The site considered here, on the 8-oxo-dGTP diphosphatase of Spirochaetia, posed a problem of mixed chemistry. Acidic and basic side chains lay among aromatic and aliphatic ones, largely on strands and loops, so a binder had to cover nonpolar surface without leaving buried polar groups unpaired.

The target sequence was: MEEYSAERITTAGVLVKDQKYFVAKRDKGGSIGGLWEFPGGKNRWGETEEETLNREYQEELGLEVKVGALIHSHDFVNKGTLYHLKAYLITANDFEDLPLLVHTTFKWVDKDELGTLDFAPSDRKIVETILG

The starting minibinder, of 71 residues, was: MYKHTLKVRLFDEDTKIETTFYVEYETEEPENLSYSSRVSVAYKIAKKKYGDKYYGNPTRSVFTVKTEKLN

Computed backbone of the complex, before any changes:
């Protein structure tokens, strides 16, 4: 039994355009090899999960996203909190002038490359669902 | 009709204050709501009863402690 004293909903956005997937690398101070993830964030008291994803993408990228189907969910415990992870397919209307950070923080990848990236453990489960 | 009692524990990560309270709601079927739906219902009930006292980004736990059939 996994021990926990708190629960939260956390979200992940699977942003897709032209059969490519938007992924981000976690920042680590002094680390060369951060782990990849699907950007998202913790659901706040009073938000829907769609509102959470829109807020997180607006804050991090300046993107308004359209939230589609729930494509994957699972539970995990981290530091005493049980997280209900909800991964949604998302789209955005305006990718054409998205300012790319030229660092290794963000990437658009096809399915073949998606399978080669070093994802955080819980996000790896999302990749597995995408690849089937 | 079925009455569900939830224990809600909120932890404000900024102030480090933890608050515990109980909410009740009814369903026509014995099955409880999904976790996401329970959180949403608990928020609505808490907001109606306490206003915005419990707003922001707290860590939270929502436990069903009791379900009872009503007549």
């Amino acid at each position: 039994m996994e021990e926990y004293s708190a629960e939260r909903i956390t979200t992940a956005g699977v942003l897709v355009k032209d059969q490519k997937y938007f992924v981000a690398k976690r920042d680590k101070g002094g680390s060369i090899g951060g782990l990849w993830e699907f950007p998202g964030g913790k659901n706040r008291w009073g938000e829907t999960e769609e509102e959470t994803l829109n807020r997180e993408y607006q804050e991090e990228l300046g993107l308004e996203v359209k939230v589609g189907a729930l494509i994957h969910s699972h539970d995990f415990v981290n530091k005493g909190t049980l997280y209900h992870l909800k991964a949604y397919l998302i789209t955005a209307n305006d990718f054409e002038d998205l300012p790319l950070l030229v660092h290794t923080t963000f990437k658009w990848v096809d399915k073949d490359e998606l399978g080669t990236l070093d994802f955080a453990p819980s996000d790896r489960k999302i990749v597995e669902t995408i690849l089937g | 009709m079925y009455k569900h009692t939830l224990k809600v524990r909120l932890f404000d990560e900024d102030t480090k204050i933890e608050t515990t309270f109980y909410v009740e709601y009814e369903t026509e079927e014995p099955e409880n709501l999904s976790y996401s739906s329970r959180v949403s219902v608990a928020y609505k009930i808490a907001k109606k009863k306490y206003g915005d006292k419990y707003y922001g980004n707290p860590t939270r736990s929502v436990f069903t402690v009791k379900t009872e059939k009503l007549n």

All structures and binding effects were computed from models of the complex, and none was measured. The starting design had no reliable placement on the target. Each mutant was made from, and compared with, the best design so far, termed the parent sequence.

## Y35L/S36R

In the Y35L/S36R mutant, predicted recognition of the target was poorer. The replacements put a leucine and a long cation side by side in the binder's first helix. Neither design docked convincingly, so contacts could not explain the difference.

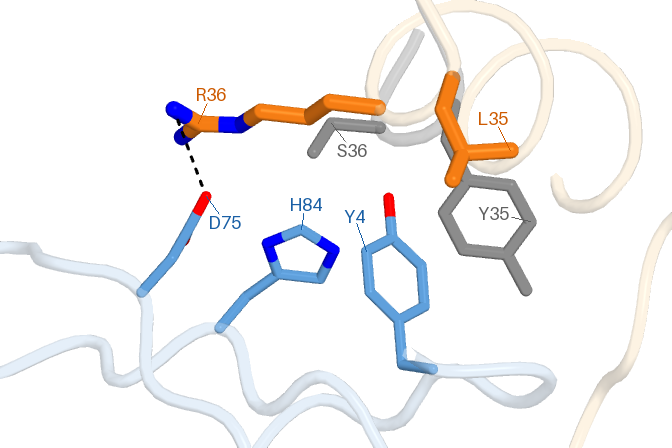
Y35L/S36R near target Y4, D75 and H84, with the old binder laid onto the new pose, old side chains in gray, new ones in orange and target residues in blue. Throughout, dashed lines are the polar contacts of just the one model drawn; only those that persist from model to model count as bonds in the text.

## Y35T/Y43I/T59W

Y35T/Y43I/T59W was computed to be unfavorable for binding. The binder exchanged two helical tyrosines for β-branched residues and acquired an indole in a loop. Its placement remained uncertain, and the starting design was kept.

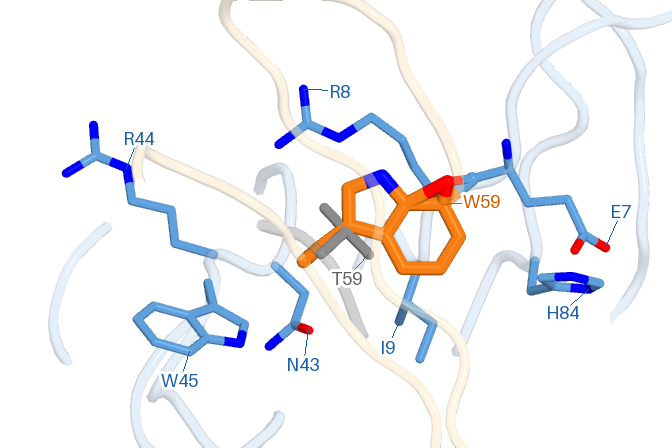
T59W near target R8, N43, R44 and W45, with the old binder laid onto the new pose.

## S37D/D52N/R60H

The predicted effect of S37D/D52N/R60H on binding was favorable, and this mutant became the parent sequence. A defined complex emerged. Binder H60, in the third strand, lay against target N43, R44 and W45, hydrogen bonding to the W45 backbone and, through its own backbone, to target R8. Binder D37 and N52 made no consistent contact. The histidine was thus the likeliest contributor, although it was not tested alone.

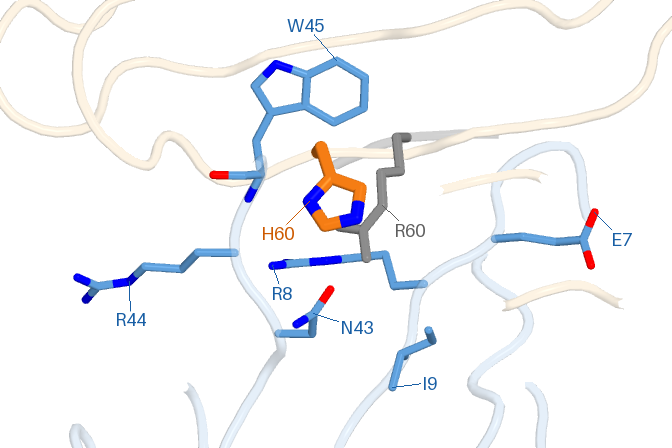
R60H with target R8, N43, R44 and W45.

## Y54K/V62H

With Y54K/V62H installed, the design was expected to be an inferior binder. Binder loop residue Y54 had only grazed target W45, while V62, in the third strand, had shared a main-chain hydrogen bond with target E7. The mutant had no dependable pose, perhaps because histidine supported that strand less well than valine.

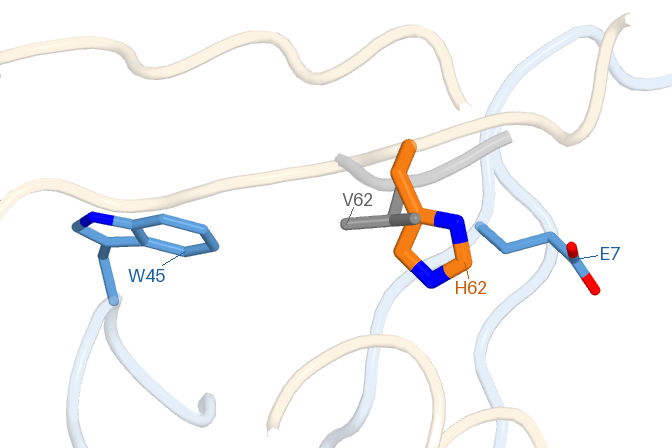
V62H with target E7 and W45.

## Y43R/G56P/F63Y

As a result of Y43R/G56P/F63Y, predicted affinity fell. Binder Y43 had covered target W45 and G46, and binder F63 had lain along target Y4 to E7. Both were altered, while proline constrained the binder loop. Any of the three could have caused the accompanying loss of a defined complex.

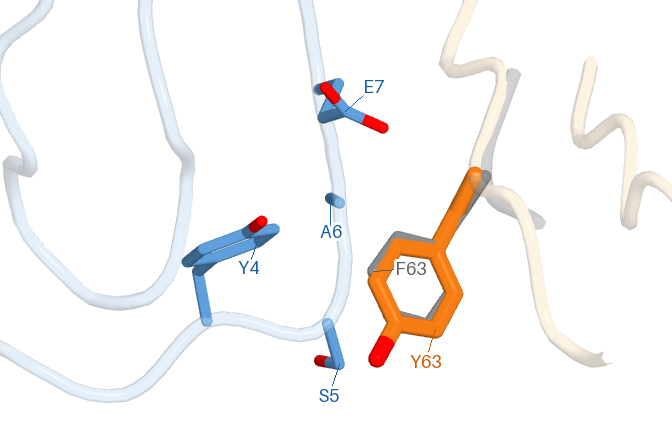
F63Y with target Y4, S5, A6 and E7.

## L10P/S36T/F63G

In the L10P/S36T/F63G mutant, modelled recognition was essentially intact. Binder positions 10 and 63 lost their contacts, while T36 kept the serine's hydrogen bond to target K86, gave up that to E49 and touched I9. Elsewhere, binder F21, Y55 and G56 engaged target W45 and G46, which may have compensated. The parent sequence was retained.

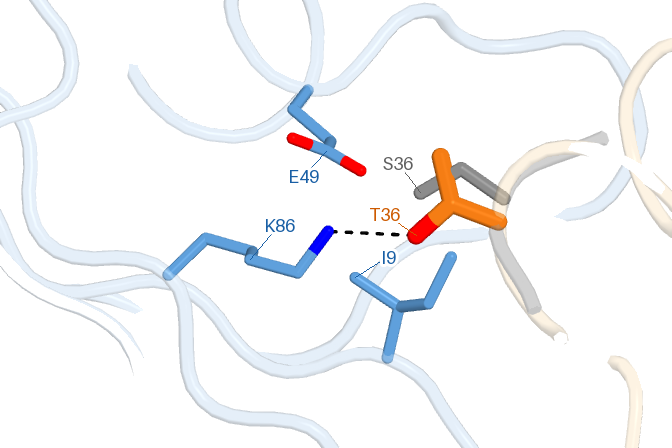
S36T with target I9, E49 and K86.

## V62R

V62R was predicted to be strongly unfavorable for binding. This replacement alone left the binder without a reliable placement. Because valine had bonded to target E7 through the main chain, its side chain probably mattered indirectly, with β-branching favoring the extended conformation needed for pairing. The earlier mutant containing V62H fitted this reading.

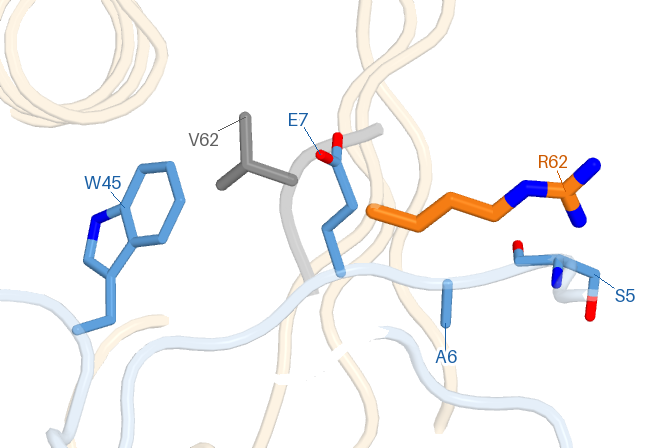
V62R with target S5, A6, E7 and W45.

## Y35H/A42L

The computed effect of Y35H/A42L on binding was unfavorable. Binder Y35 had rested against target E7, R8, I9 and H84 and hydrogen bonded to the E7 backbone, while binder A42 had just reached target W45. No clear pose survived. Histidine may have been too short, or leucine too bulky.

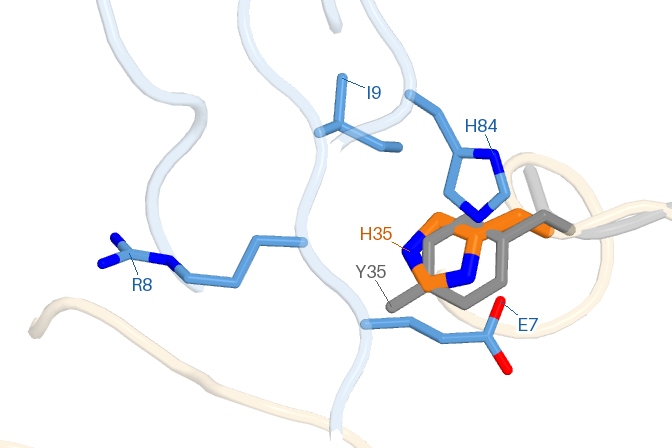
Y35H with target E7, R8, I9 and H84.

## S36M

With S36M installed, the design was predicted to be a roughly equivalent binder and was not carried forward. This helical position traded hydrogen bonds with target E49 and K86 for packing against I9 and E49. Nonpolar contact apparently offset the lost polar bonds.

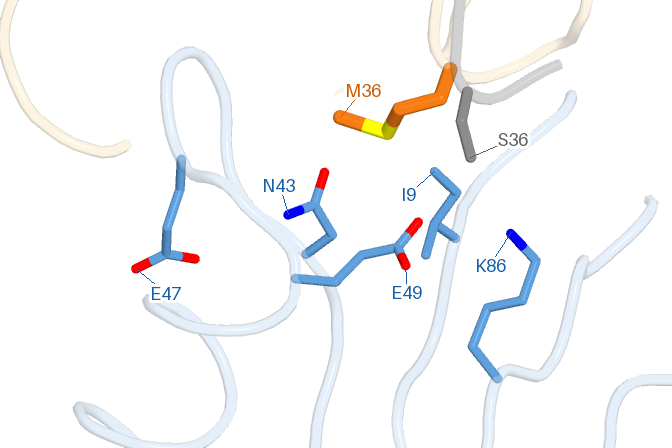
S36M with target I9, E49 and K86.

## N57F/H60W/S61N

As a result of N57F/H60W/S61N, modelled affinity was neither appreciably gained nor lost. Binder F57 formed a main-chain bond with target W45, and W60 covered the same target residues as histidine had, but N61 lacked the serine's bond to the target E7 backbone. Other binder loop contacts grew as those of S36 and F63 receded. The changes seemingly cancelled, and the parent sequence stood.

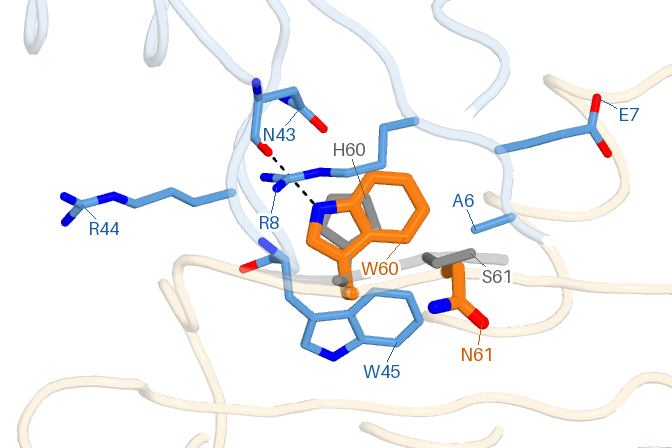
H60W/S61N with target A6, E7, N43, R44 and W45.

## L10K/S61D/F63Y

In the L10K/S61D/F63Y mutant, predicted recognition was far poorer. A charge replaced the binder leucine that had touched target W45, and a carboxylate replaced the serine beside target E7. Desolvation and repulsion were plausible costs, but the complex was too uncertain to interpret, and F63Y may also have contributed.

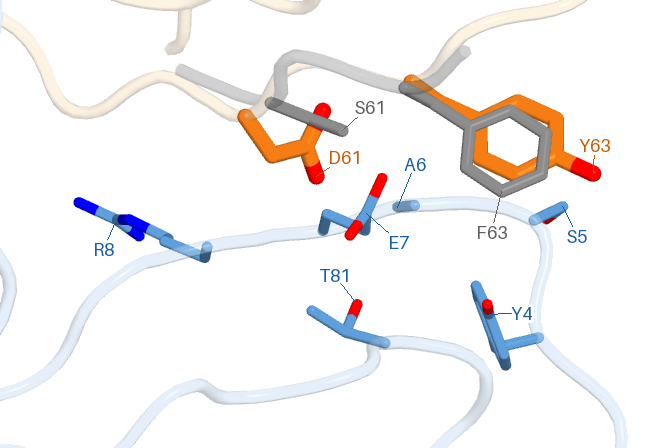
S61D/F63Y with target Y4, S5, A6, E7 and R8.

## T59I

T59I was computed to be strongly favorable for binding and entered the parent sequence. Threonine had leaned on target R8, whereas isoleucine bonded to R8 through its backbone and packed against target R44 and W45. A wholly nonpolar side chain probably suited the indole and the arginine's methylene groups.

Binder F21, Y55 and G56 also engaged target W45 and G46, as binder N57 and H60 withdrew from target R44. The same rearrangement had brought no net benefit in L10P/S36T/F63G, so it did not guarantee a gain.

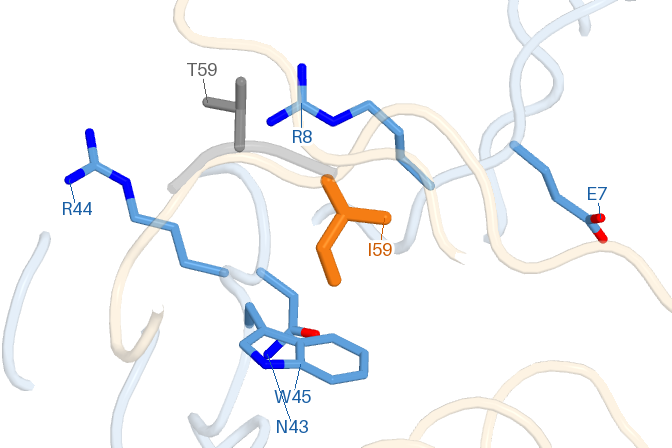
T59I with target R8, N43, R44 and W45.

## I59F

The predicted effect of I59F on binding was unfavorable. Phenylalanine only brushed target R8, leaving target R44 and W45 to binder H60. Hydrophobicity alone therefore seemed insufficient at this loop position, where a compact, branched shape appeared to fit better than a ring.

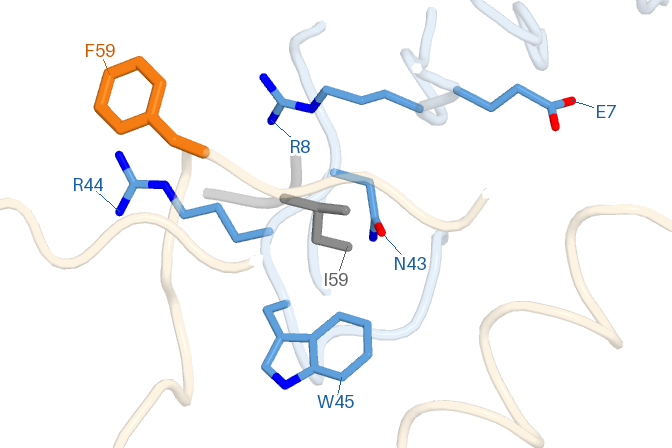
I59F with target R8, R44 and W45.

## I17K/S34D

With I17K/S34D installed, the design was expected to be a superior binder and became the parent sequence. Binder K17, in the second strand, made no persistent contact, and D34, just before the helix, only approached target K86, whose charge it may have complemented. Elsewhere, target R44 gained a salt bridge with binder E13 and a hydrogen bond with the binder G56 backbone. The benefit may have been indirect and could not be assigned to either replacement.

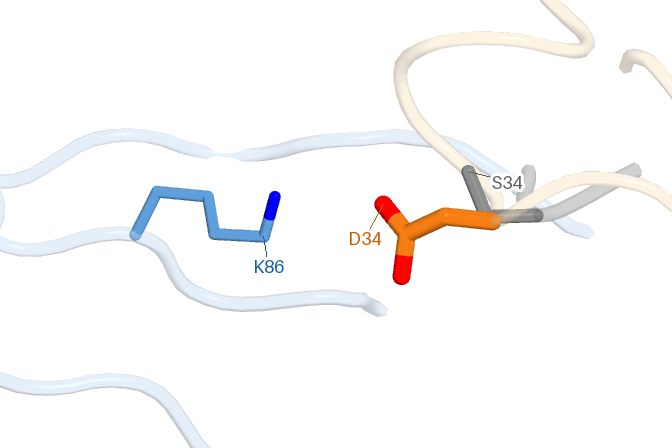
S34D with target K86.

## F63L

As a result of F63L, computed affinity declined. Leucine lay along target Y4, S5, A6 and E7 just as phenylalanine had, so the contacts did not explain the result. The ring may have covered this stretch better, although glycine had been tolerated alongside two other replacements in an earlier parent sequence.

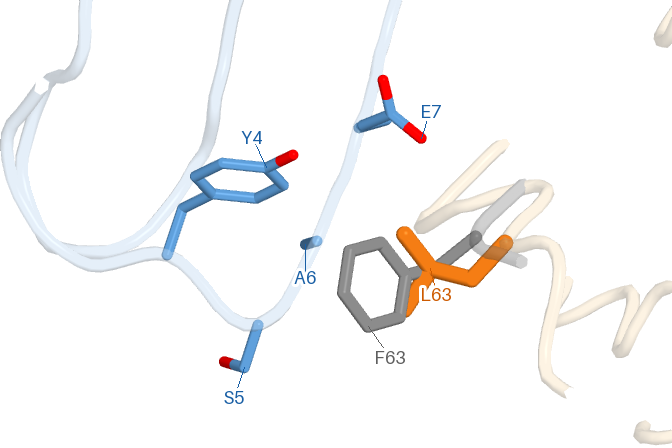
F63L with target Y4, S5, A6 and E7.

## P58D/H60R

In the P58D/H60R mutant, modelled recognition was much poorer. Binder D58 formed a salt bridge with target R8 in place of proline's packing on target R44, and binder R60 found no stable partner. The bonds from binder E13 and G56 to target R44 disappeared, as did that from binder S61 to target E7. The new ion pair apparently could not repay this disruption, which may have reflected a more flexible loop.

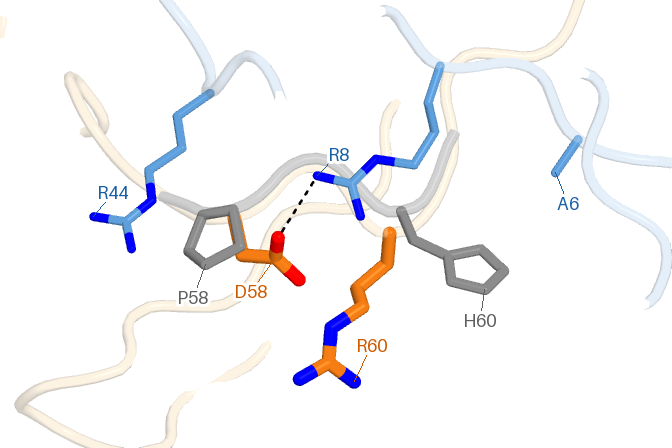
P58D/H60R with target A6, R8 and R44.

## A42I

A42I was predicted to be highly unfavorable for binding. Binder I42 and A46 both gained packing against target W45, yet binder E13, G56 and S61 again lost their bonds to target R44 and E7. Extra bulk on this helix face probably displaced the surrounding interface, consistent with the mutant containing A42L.

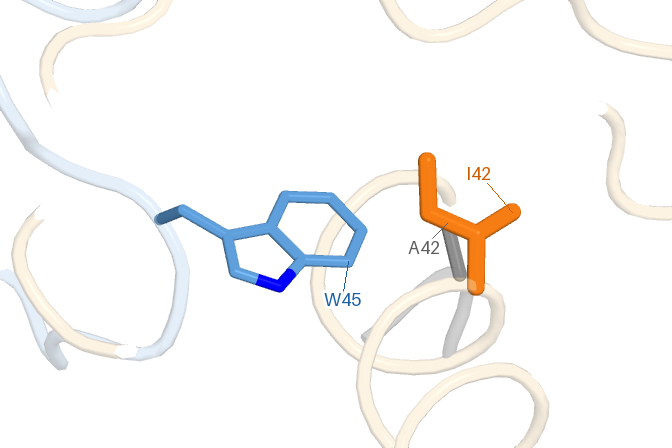
A42I with target W45.

## The resulting design

The best design carried I17K/S34D/S37D/D52N/T59I/R60H. It had a confidently modelled interface and was predicted to bind far better than the starting design.

Its sequence was: MYKHTLKVRLFDEDTKKETTFYVEYETEEPENLDYSDRVSVAYKIAKKKYGNKYYGNPIHSVFTVKTEKLN

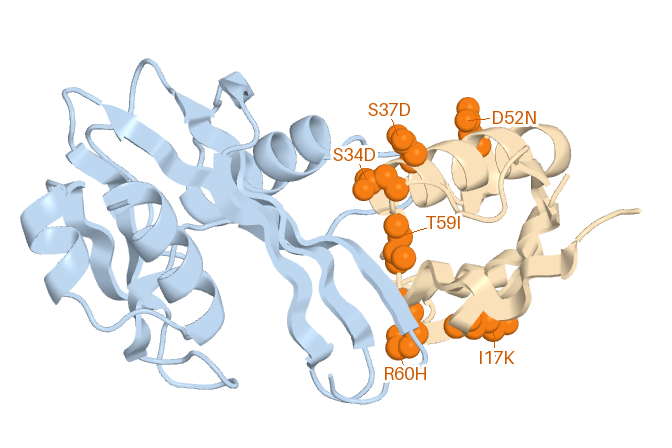
The whole final complex, with the target in pale blue, the binder in pale orange and side chains that differ from the start as orange spheres.

The predictions favored a binder that engaged two segments of the target. At the target loop from N43 to G46, binder V8, L10, F21, Y43 and I59 surrounded W45 with nonpolar surface, and the backbones of binder G56 and N57 supplied hydrogen bonds. Target R44 was met by an acid at binder position 13 and by P58 and I59, the isoleucine being the best-supported single gain.

Along target Y4 to I9, the models favored a binder tyrosine at 35 for packing and hydrogen bonding, a small hydroxyl side chain at 61, a strand-forming valine at 62, and phenylalanine over leucine at 63. Binder R38 paired with target E7 and binder V39 touched target I9, while binder position 36 accepted either serine or methionine.

The predictions disfavored added bulk at binder position 42, an aromatic ring at 59 and arginine at 62. Charges at 10, 58, 60 and 61 were also suspect, although they were assessed only in combination. Added contacts brought no predicted benefit where they cost the polar bonds to target R44 and the E7 backbone.